# Nanobody mutations at the interface with an Rrf2 family regulator

The target was an Rrf2 family transcriptional regulator from Candidatus Aminicenantes bacterium.

Target sequence: MKIPARIRYAVRILIELGKKKREPLPLHEIEKTQRVSSKFAKQILQPLERFGLVEGRRGRGGGYCLRLEPDKITLMDIFQAMGESMHLAPCLEAVGLCPRENYCGARDVWESLERILTDYFGRTTIRDLINKEQATGPD

Starting nanobody, numbered sequentially along the chain: QVQLQESGGGLVQAGGSLRLSCAASGSTVSRYATTWYRQAPGKQREWVATMLVFGGTSYASSVEGRFTLSRDNAKNTVYLQMNSLKPEDTAVYYCNLIYYGKDYWGQGTQVTVSS

In silico complex, binder last:
Amino acid sequence: MKIPARIRYAVRILIELGKKKREPLPLHEIEKTQRVSSKFAKQILQPLERFGLVEGRRGRGGGYCLRLEPDKITLMDIFQAMGESMHLAPCLEAVGLCPRENYCGARDVWESLERILTDYFGRTTIRDLINKEQATGPD
Amino acid sequence: QVQLQESGGGLVQAGGSLRLSCAASGSTVSRYATTWYRQAPGKQREWVATMLVFGGTSYASSVEGRFTLSRDNAKNTVYLQMNSLKPEDTAVYYCNLIYYGKDYWGQGTQVTVSS
């Protein structure tokens, strides 16, 4: 089980935006700090903007900024925005996929674990990650 | 199968209020990020507001301070409270539920704000 690259870079980009408070972060600065192409950065930023997490601002002095305070953006919101599923088993992907859905003991275990992960990621915010980086990262 | 029923639209005078509802069936609304869009005649569909799964909200600058999202899990319904309405708010309003890149749309509800 691995966290997808799109999620990992989305998290890193959102951390950098959160550090700027409300100041726009230019696309070229995102490319430089994340060591990614313009195309890849836009592939991350477009879903985030469509989902309402970031705002693109045009013109000189433009760039991207958060639409919400970092403490209001959870890791689960990022999974949702990027279209990345966290389902641990195929039977959890939709209601009615398995005829044993209402009495399968193994399904209950997978669903319980998925709920634990969702709860943890639902409580972990971009503010939390900014704080961790400022406490331990290079500056 | 997730189905959405929008309601609460209508005709209102400028300065008035409406509350739009987006009632879901076939799934629990709290699992979804909820987004409202609107489309005026001859214009492109415009993002209005988003409520994240864990309660964070964001609003288009044109509606911030006037519109408020909320959710009632017991009624499996998301609301858009629209206050201080302006003629420029006249549009068909669409509810959109998003779950990991899969989205579900309502049919739209007409809001008309007269001067």

All structures and mutation effects were computed predictions, not measurements.

## CDR1, CDR3 and the edges of CDR2

T50L+Y100I lowered predicted affinity relative to the starting design. Binder T50 had hydrogen-bonded to the backbone of target F51, and binder Y100 had rested against target M76, F79, Q80, E84 and S85. Leucine lacks threonine's hydroxyl and isoleucine lacks tyrosine's broad ring, so either loss may have mattered, but the variant could not be placed reliably.

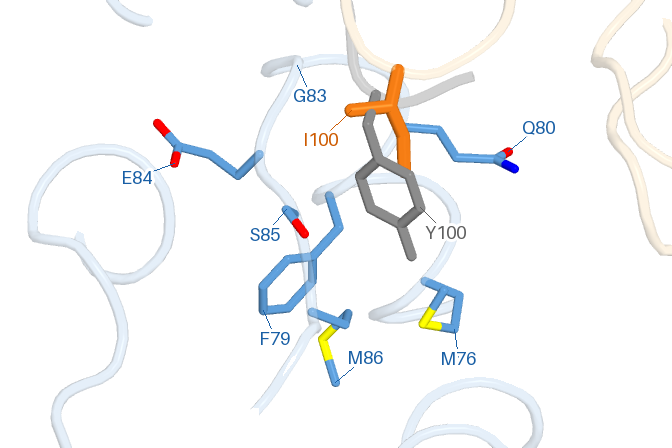
Y100I near target M76, F79, Q80 and E84, with the old side chain gray, the new one orange and target residues blue. Each close-up shows one of several predicted models, with close polar atoms joined by dashes; the discussion ignores those that don't recur across predictions.

Y100R left predicted affinity about the same and was not kept. The arginine only grazed target Q80, G83 and S85. Binder W47 and S58 lost contacts with target G52, while the backbones of binder F54 and G55 gained hydrogen bonds to target D77, perhaps in compensation.

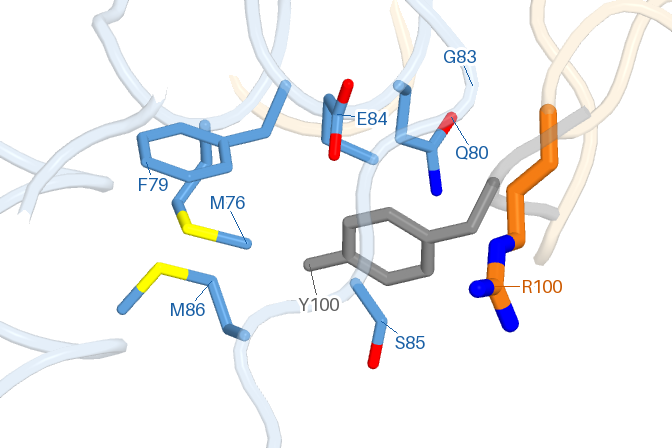
Y100R beside target Q80, G83 and S85.

A33G had a positive predicted effect and became the current lead. The CDR1 alanine had touched target F51, whereas the glycine made a backbone hydrogen bond to target Q80. Binder Y32 also gained packing against target Q80, and binder T50 against target F51, although binder I98 left F51 and binder F54 and Y100 left target M76. Removing the methyl group may have let the CDR1 backbone approach Q80.

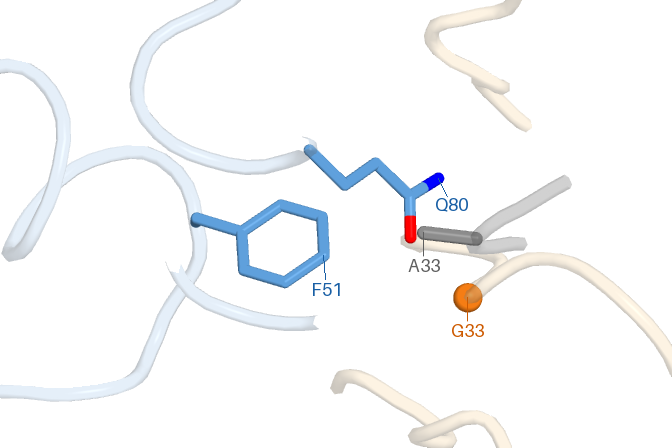
A33G with target F51 and Q80.

With S58D+Y100H, predicted affinity fell steeply. In the current lead, binder S58 hydrogen-bonded to the backbone of target G52 and lay against target R67 and L68, while binder Y100 now touched target H87. Burying a charge near the target backbone could be costly, but no dependable pose emerged and the mutations' effects could not be separated.

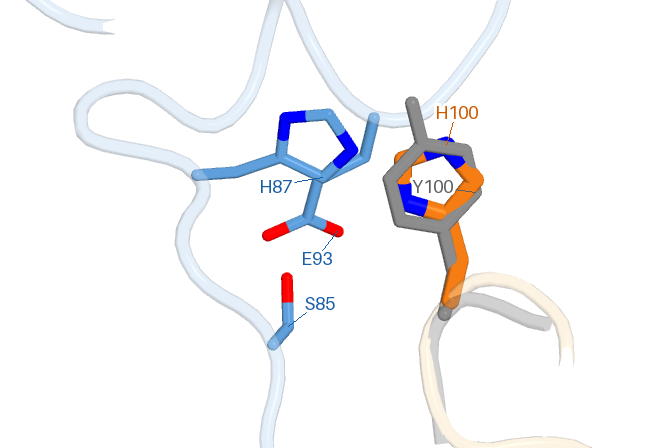
Y100H, laid onto the earlier design's pose, near target S85, H87 and E93.

S58M+I98L was expected to be a much weaker binder than the current lead. Methionine replaced the small, hydrogen-bonding serine with a long nonpolar chain. Leucine changed the branching at binder position 98, which had both packed against target Q80 and made a backbone hydrogen bond to it. The variant's placement was uncertain, and either mutation could have spoiled the fit.

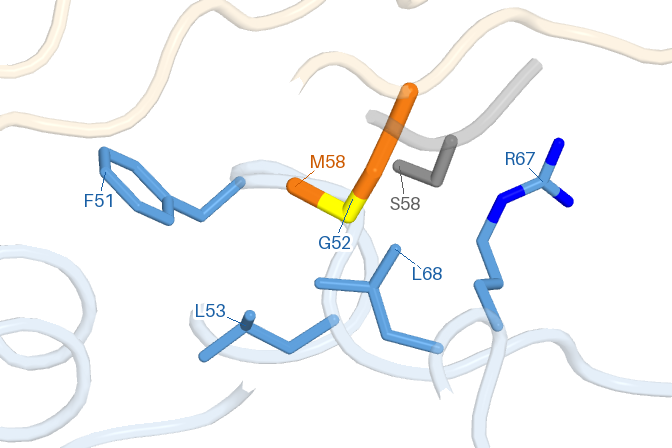
S58M near target G52, R67 and L68.

The predicted effect of I98R was negative. The arginine reached target F51 and hydrogen-bonded to the backbone of target A81, but it gave up the contacts with target Q80 and sat near the positive charge of target R50. The pose shifted, and binder Y32 and G33 also lost their hold on Q80. Repulsion and these losses probably outweighed new backbone hydrogen bonds from CDR2 to target D77.

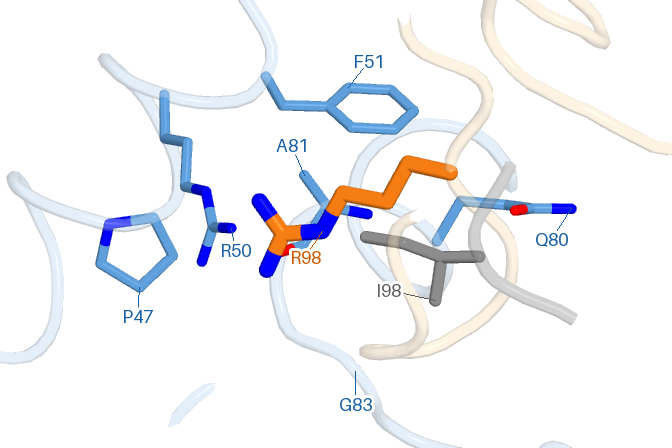
I98R among target R50, F51, Q80 and A81.

## The CDR2 loop and the CDR3 turn

F54M raised predicted affinity and joined A33G in the current lead. The phenylalanine had touched target T74 and G122, and methionine kept only T74. The gains lay elsewhere: binder V53 packed against target M76 and made a backbone hydrogen bond to target D77, and binder R31 hydrogen-bonded to target T118. A slimmer side chain may have allowed the surrounding loops to settle closer.

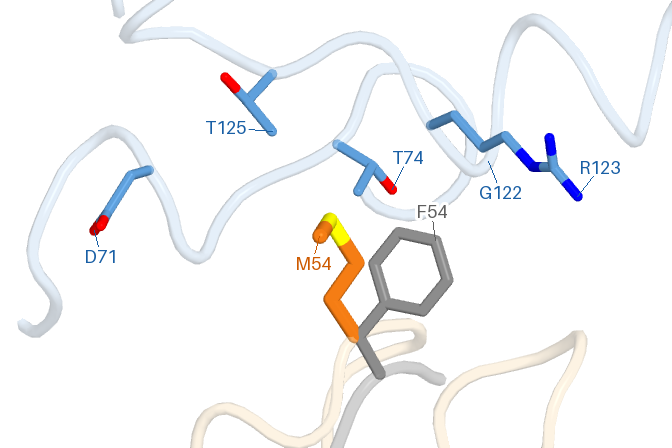
F54M beside target T74 and G122.

L52A+Y59W was expected to bind more weakly than the current lead. Binder L52 had nestled among target F51, L53, L68 and D77, a largely hydrophobic patch, while alanine only brushed target L68, K72 and D77. Binder position 59 kept its backbone hydrogen bond to target R67, and binder Y37 lost contact with target R50. Underfilling the patch was a plausible cause, though neither mutation was tested alone.

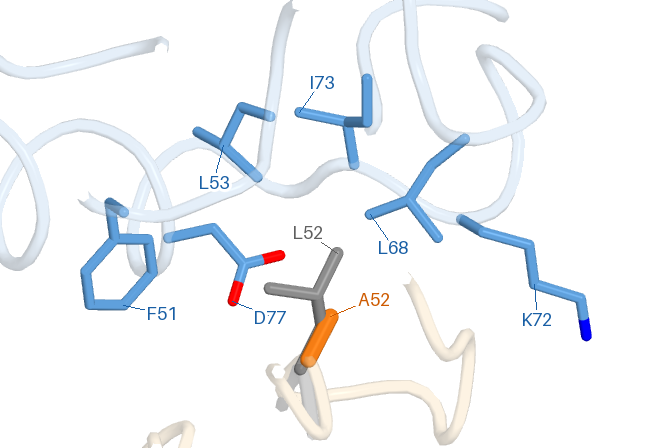
L52A with target F51, L53, L68 and D77.

Predicted affinity fell with G101N. The glycine had scarcely met target G83, E84 and S85, and asparagine packed against them. However, binder I98 lost its packing against target Q80, and binder Y100 lost its contact with target E114. Glycine's backbone freedom may have helped CDR3 position these neighbors.

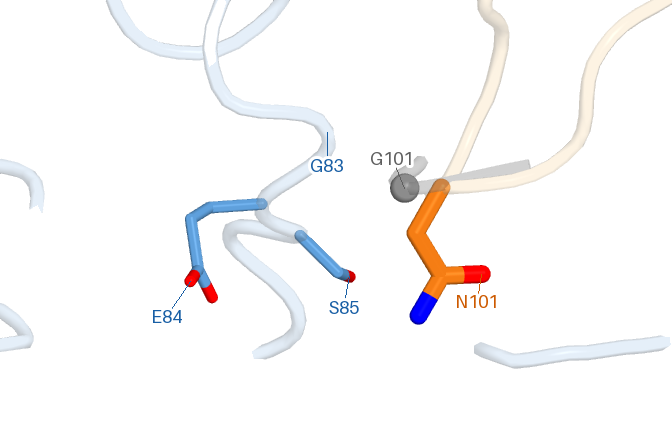
G101N next to target G83, E84 and S85.

L52I+S58A had a strongly negative predicted effect. Isoleucine altered the shape that binder position 52 presented to the patch around target F51, and alanine removed the hydroxyl at binder position 58, beside the backbone of target G52. Both mutations looked conservative, yet together they left no reliable pose from which to assign the loss.

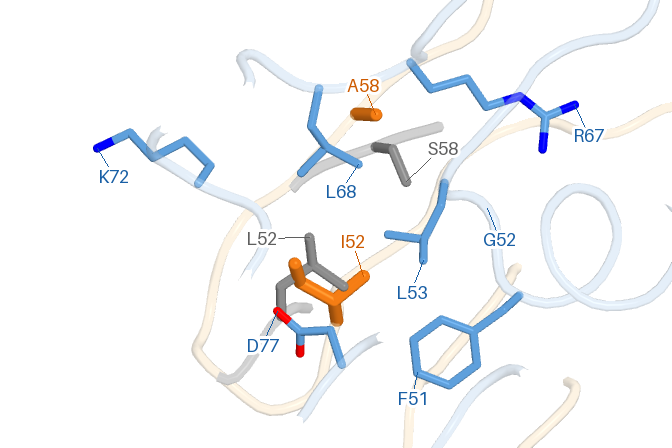
L52I+S58A near target F51, G52, L53, R67 and L68.

V53S made little difference to predicted affinity, and valine stayed. Valine had packed against target M76 and D77 and made a backbone hydrogen bond to D77. Serine still hydrogen-bonded to D77 but lost the packing, and binder Y32 also left target M76. A polar contact with the aspartate may have been enough to offset this.

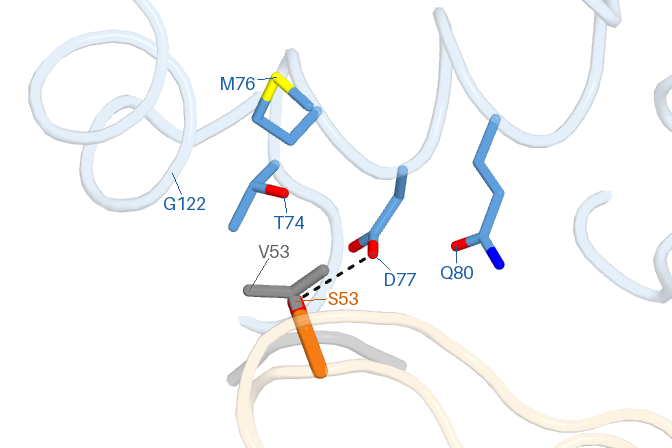
V53S beside target M76 and D77.

## CDR3 and the nearby target helices

Y99K+G101N sent predicted affinity far below that of the current lead. Neither residue at binder position 99 touched the target consistently, and binder N101 only skimmed target G83. Binder R31, Y32 and Y37 lost contacts with target T118, M76 and R50, respectively. G101N alone had cost less, suggesting that Y99K added to the loss, although direct contacts did not explain how.

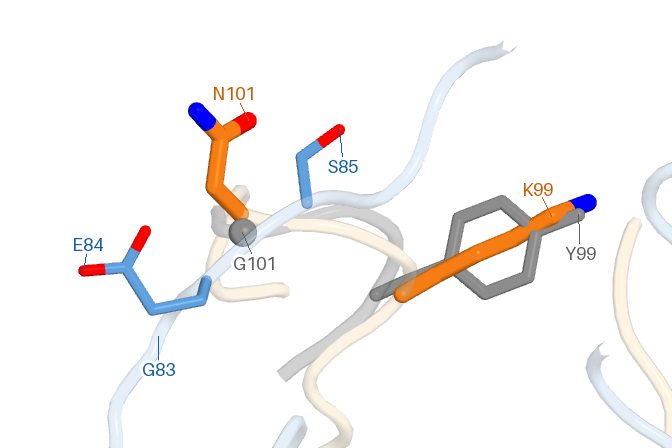
Y99K+G101N with target G83, E84 and S85.

Y100R+D103E was expected to be a stronger binder, and both mutations entered the current lead. Binder Y100 had lain against target H87 and E114. Arginine instead formed salt bridges with target E111 and E114, packed against target L92 and hydrogen-bonded to its backbone, despite the like charge of target R107 nearby. Binder D103 had just reached target R50, whereas E103 had no consistent partner, and binder Y37 lost its packing against R50.

The acidic partners offered a plausible explanation, but the gain belonged to the pair. Y100R alone had been neutral in the starting design, where it faced a different patch, so its value may have depended on the loop's position.

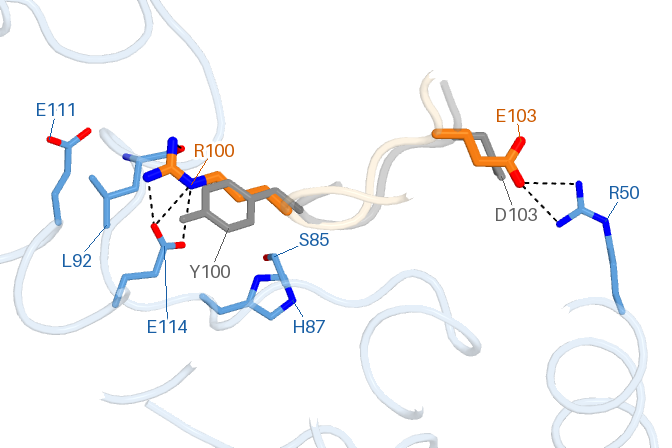
Y100R+D103E with target R50, L92, E111 and E114.

## CDR1 and CDR2 around target F51 and T74

For T35Y, the predicted effect was negative. The tyrosine packed against target F51, which threonine had hardly reached, but binder T50 and L52 lost their own packing there. Binder R31 also lost packing against target R115. The large ring may have crowded out better-placed neighbors, a cost not recovered by new contacts from binder Y37 and R100 to target R50 and H87.

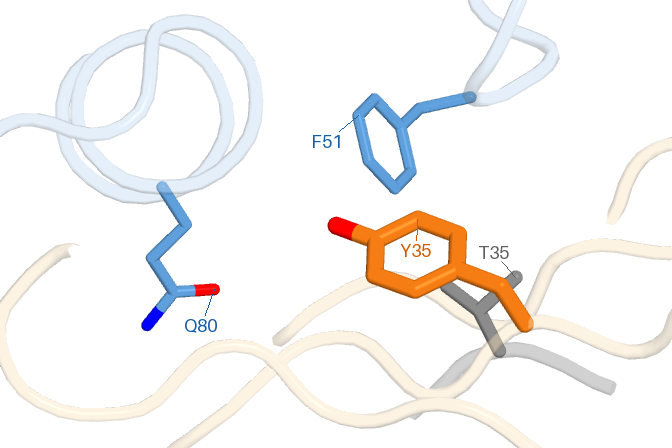
T35Y near target F51 and Q80.

Predicted affinity rose with V53I+M54L, and both mutations were kept. Binder I53 retained the packing against target M76 and D77 and the backbone hydrogen bond to D77, while binder L54 touched target T74 as methionine had. The partners were unchanged and so did not explain the gain, though a subtly better fit was possible.

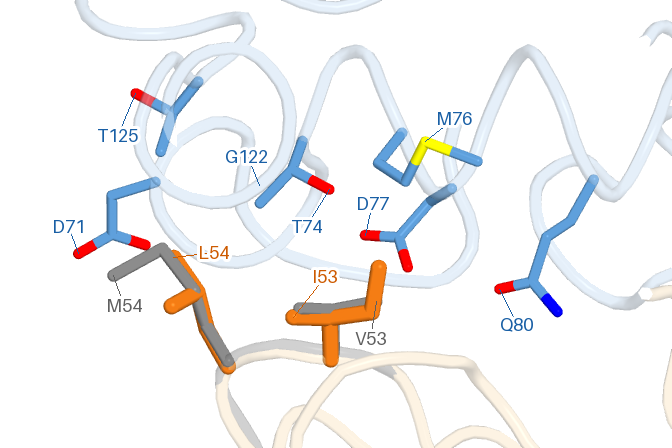
V53I+M54L beside target T74, M76 and D77.

## The whole interface

The best design overall carried A33G+V53I+F54L+Y100R+D103E. It had a confidently modelled interface and was expected to be a far stronger binder than the starting nanobody.

Final sequence: QVQLQESGGGLVQAGGSLRLSCAASGSTVSRYGTTWYRQAPGKQREWVATMLILGGTSYASSVEGRFTLSRDNAKNTVYLQMNSLKPEDTAVYYCNLIYRGKEYWGQGTQVTVSS

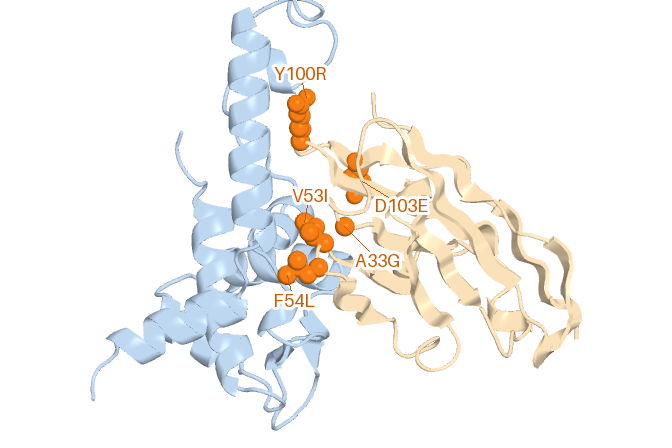
The final complex, with the target pale blue, the binder pale orange and side chains that differ from the start as orange spheres.

The predictions favored a binder that combined aliphatic packing with hydrogen bonds involving the backbone. In CDR2, L52 covered the hydrophobic patch of target F51, L53, L68 and I73, while the small hydroxyl residues T50 and S58 bonded to the target backbone at F51 and G52. Isoleucine and leucine were the best pair tried at binder positions 53 and 54, facing target T74, M76 and D77.

Binder G33 and I98 held target Q80 through backbone hydrogen bonds. Charge pairing completed the final model: binder R100 with target E111 and E114, binder R31 with target D119, and binder E103 with target R50.

The predictions disfavored a bulky ring at binder position 35, arginine at 98 and asparagine at 101, especially alongside lysine at 99. Every variant that replaced binder T50, L52 or S58 also lost predicted affinity. Those mutations always came in pairs, but the results favored leaving these residues in place.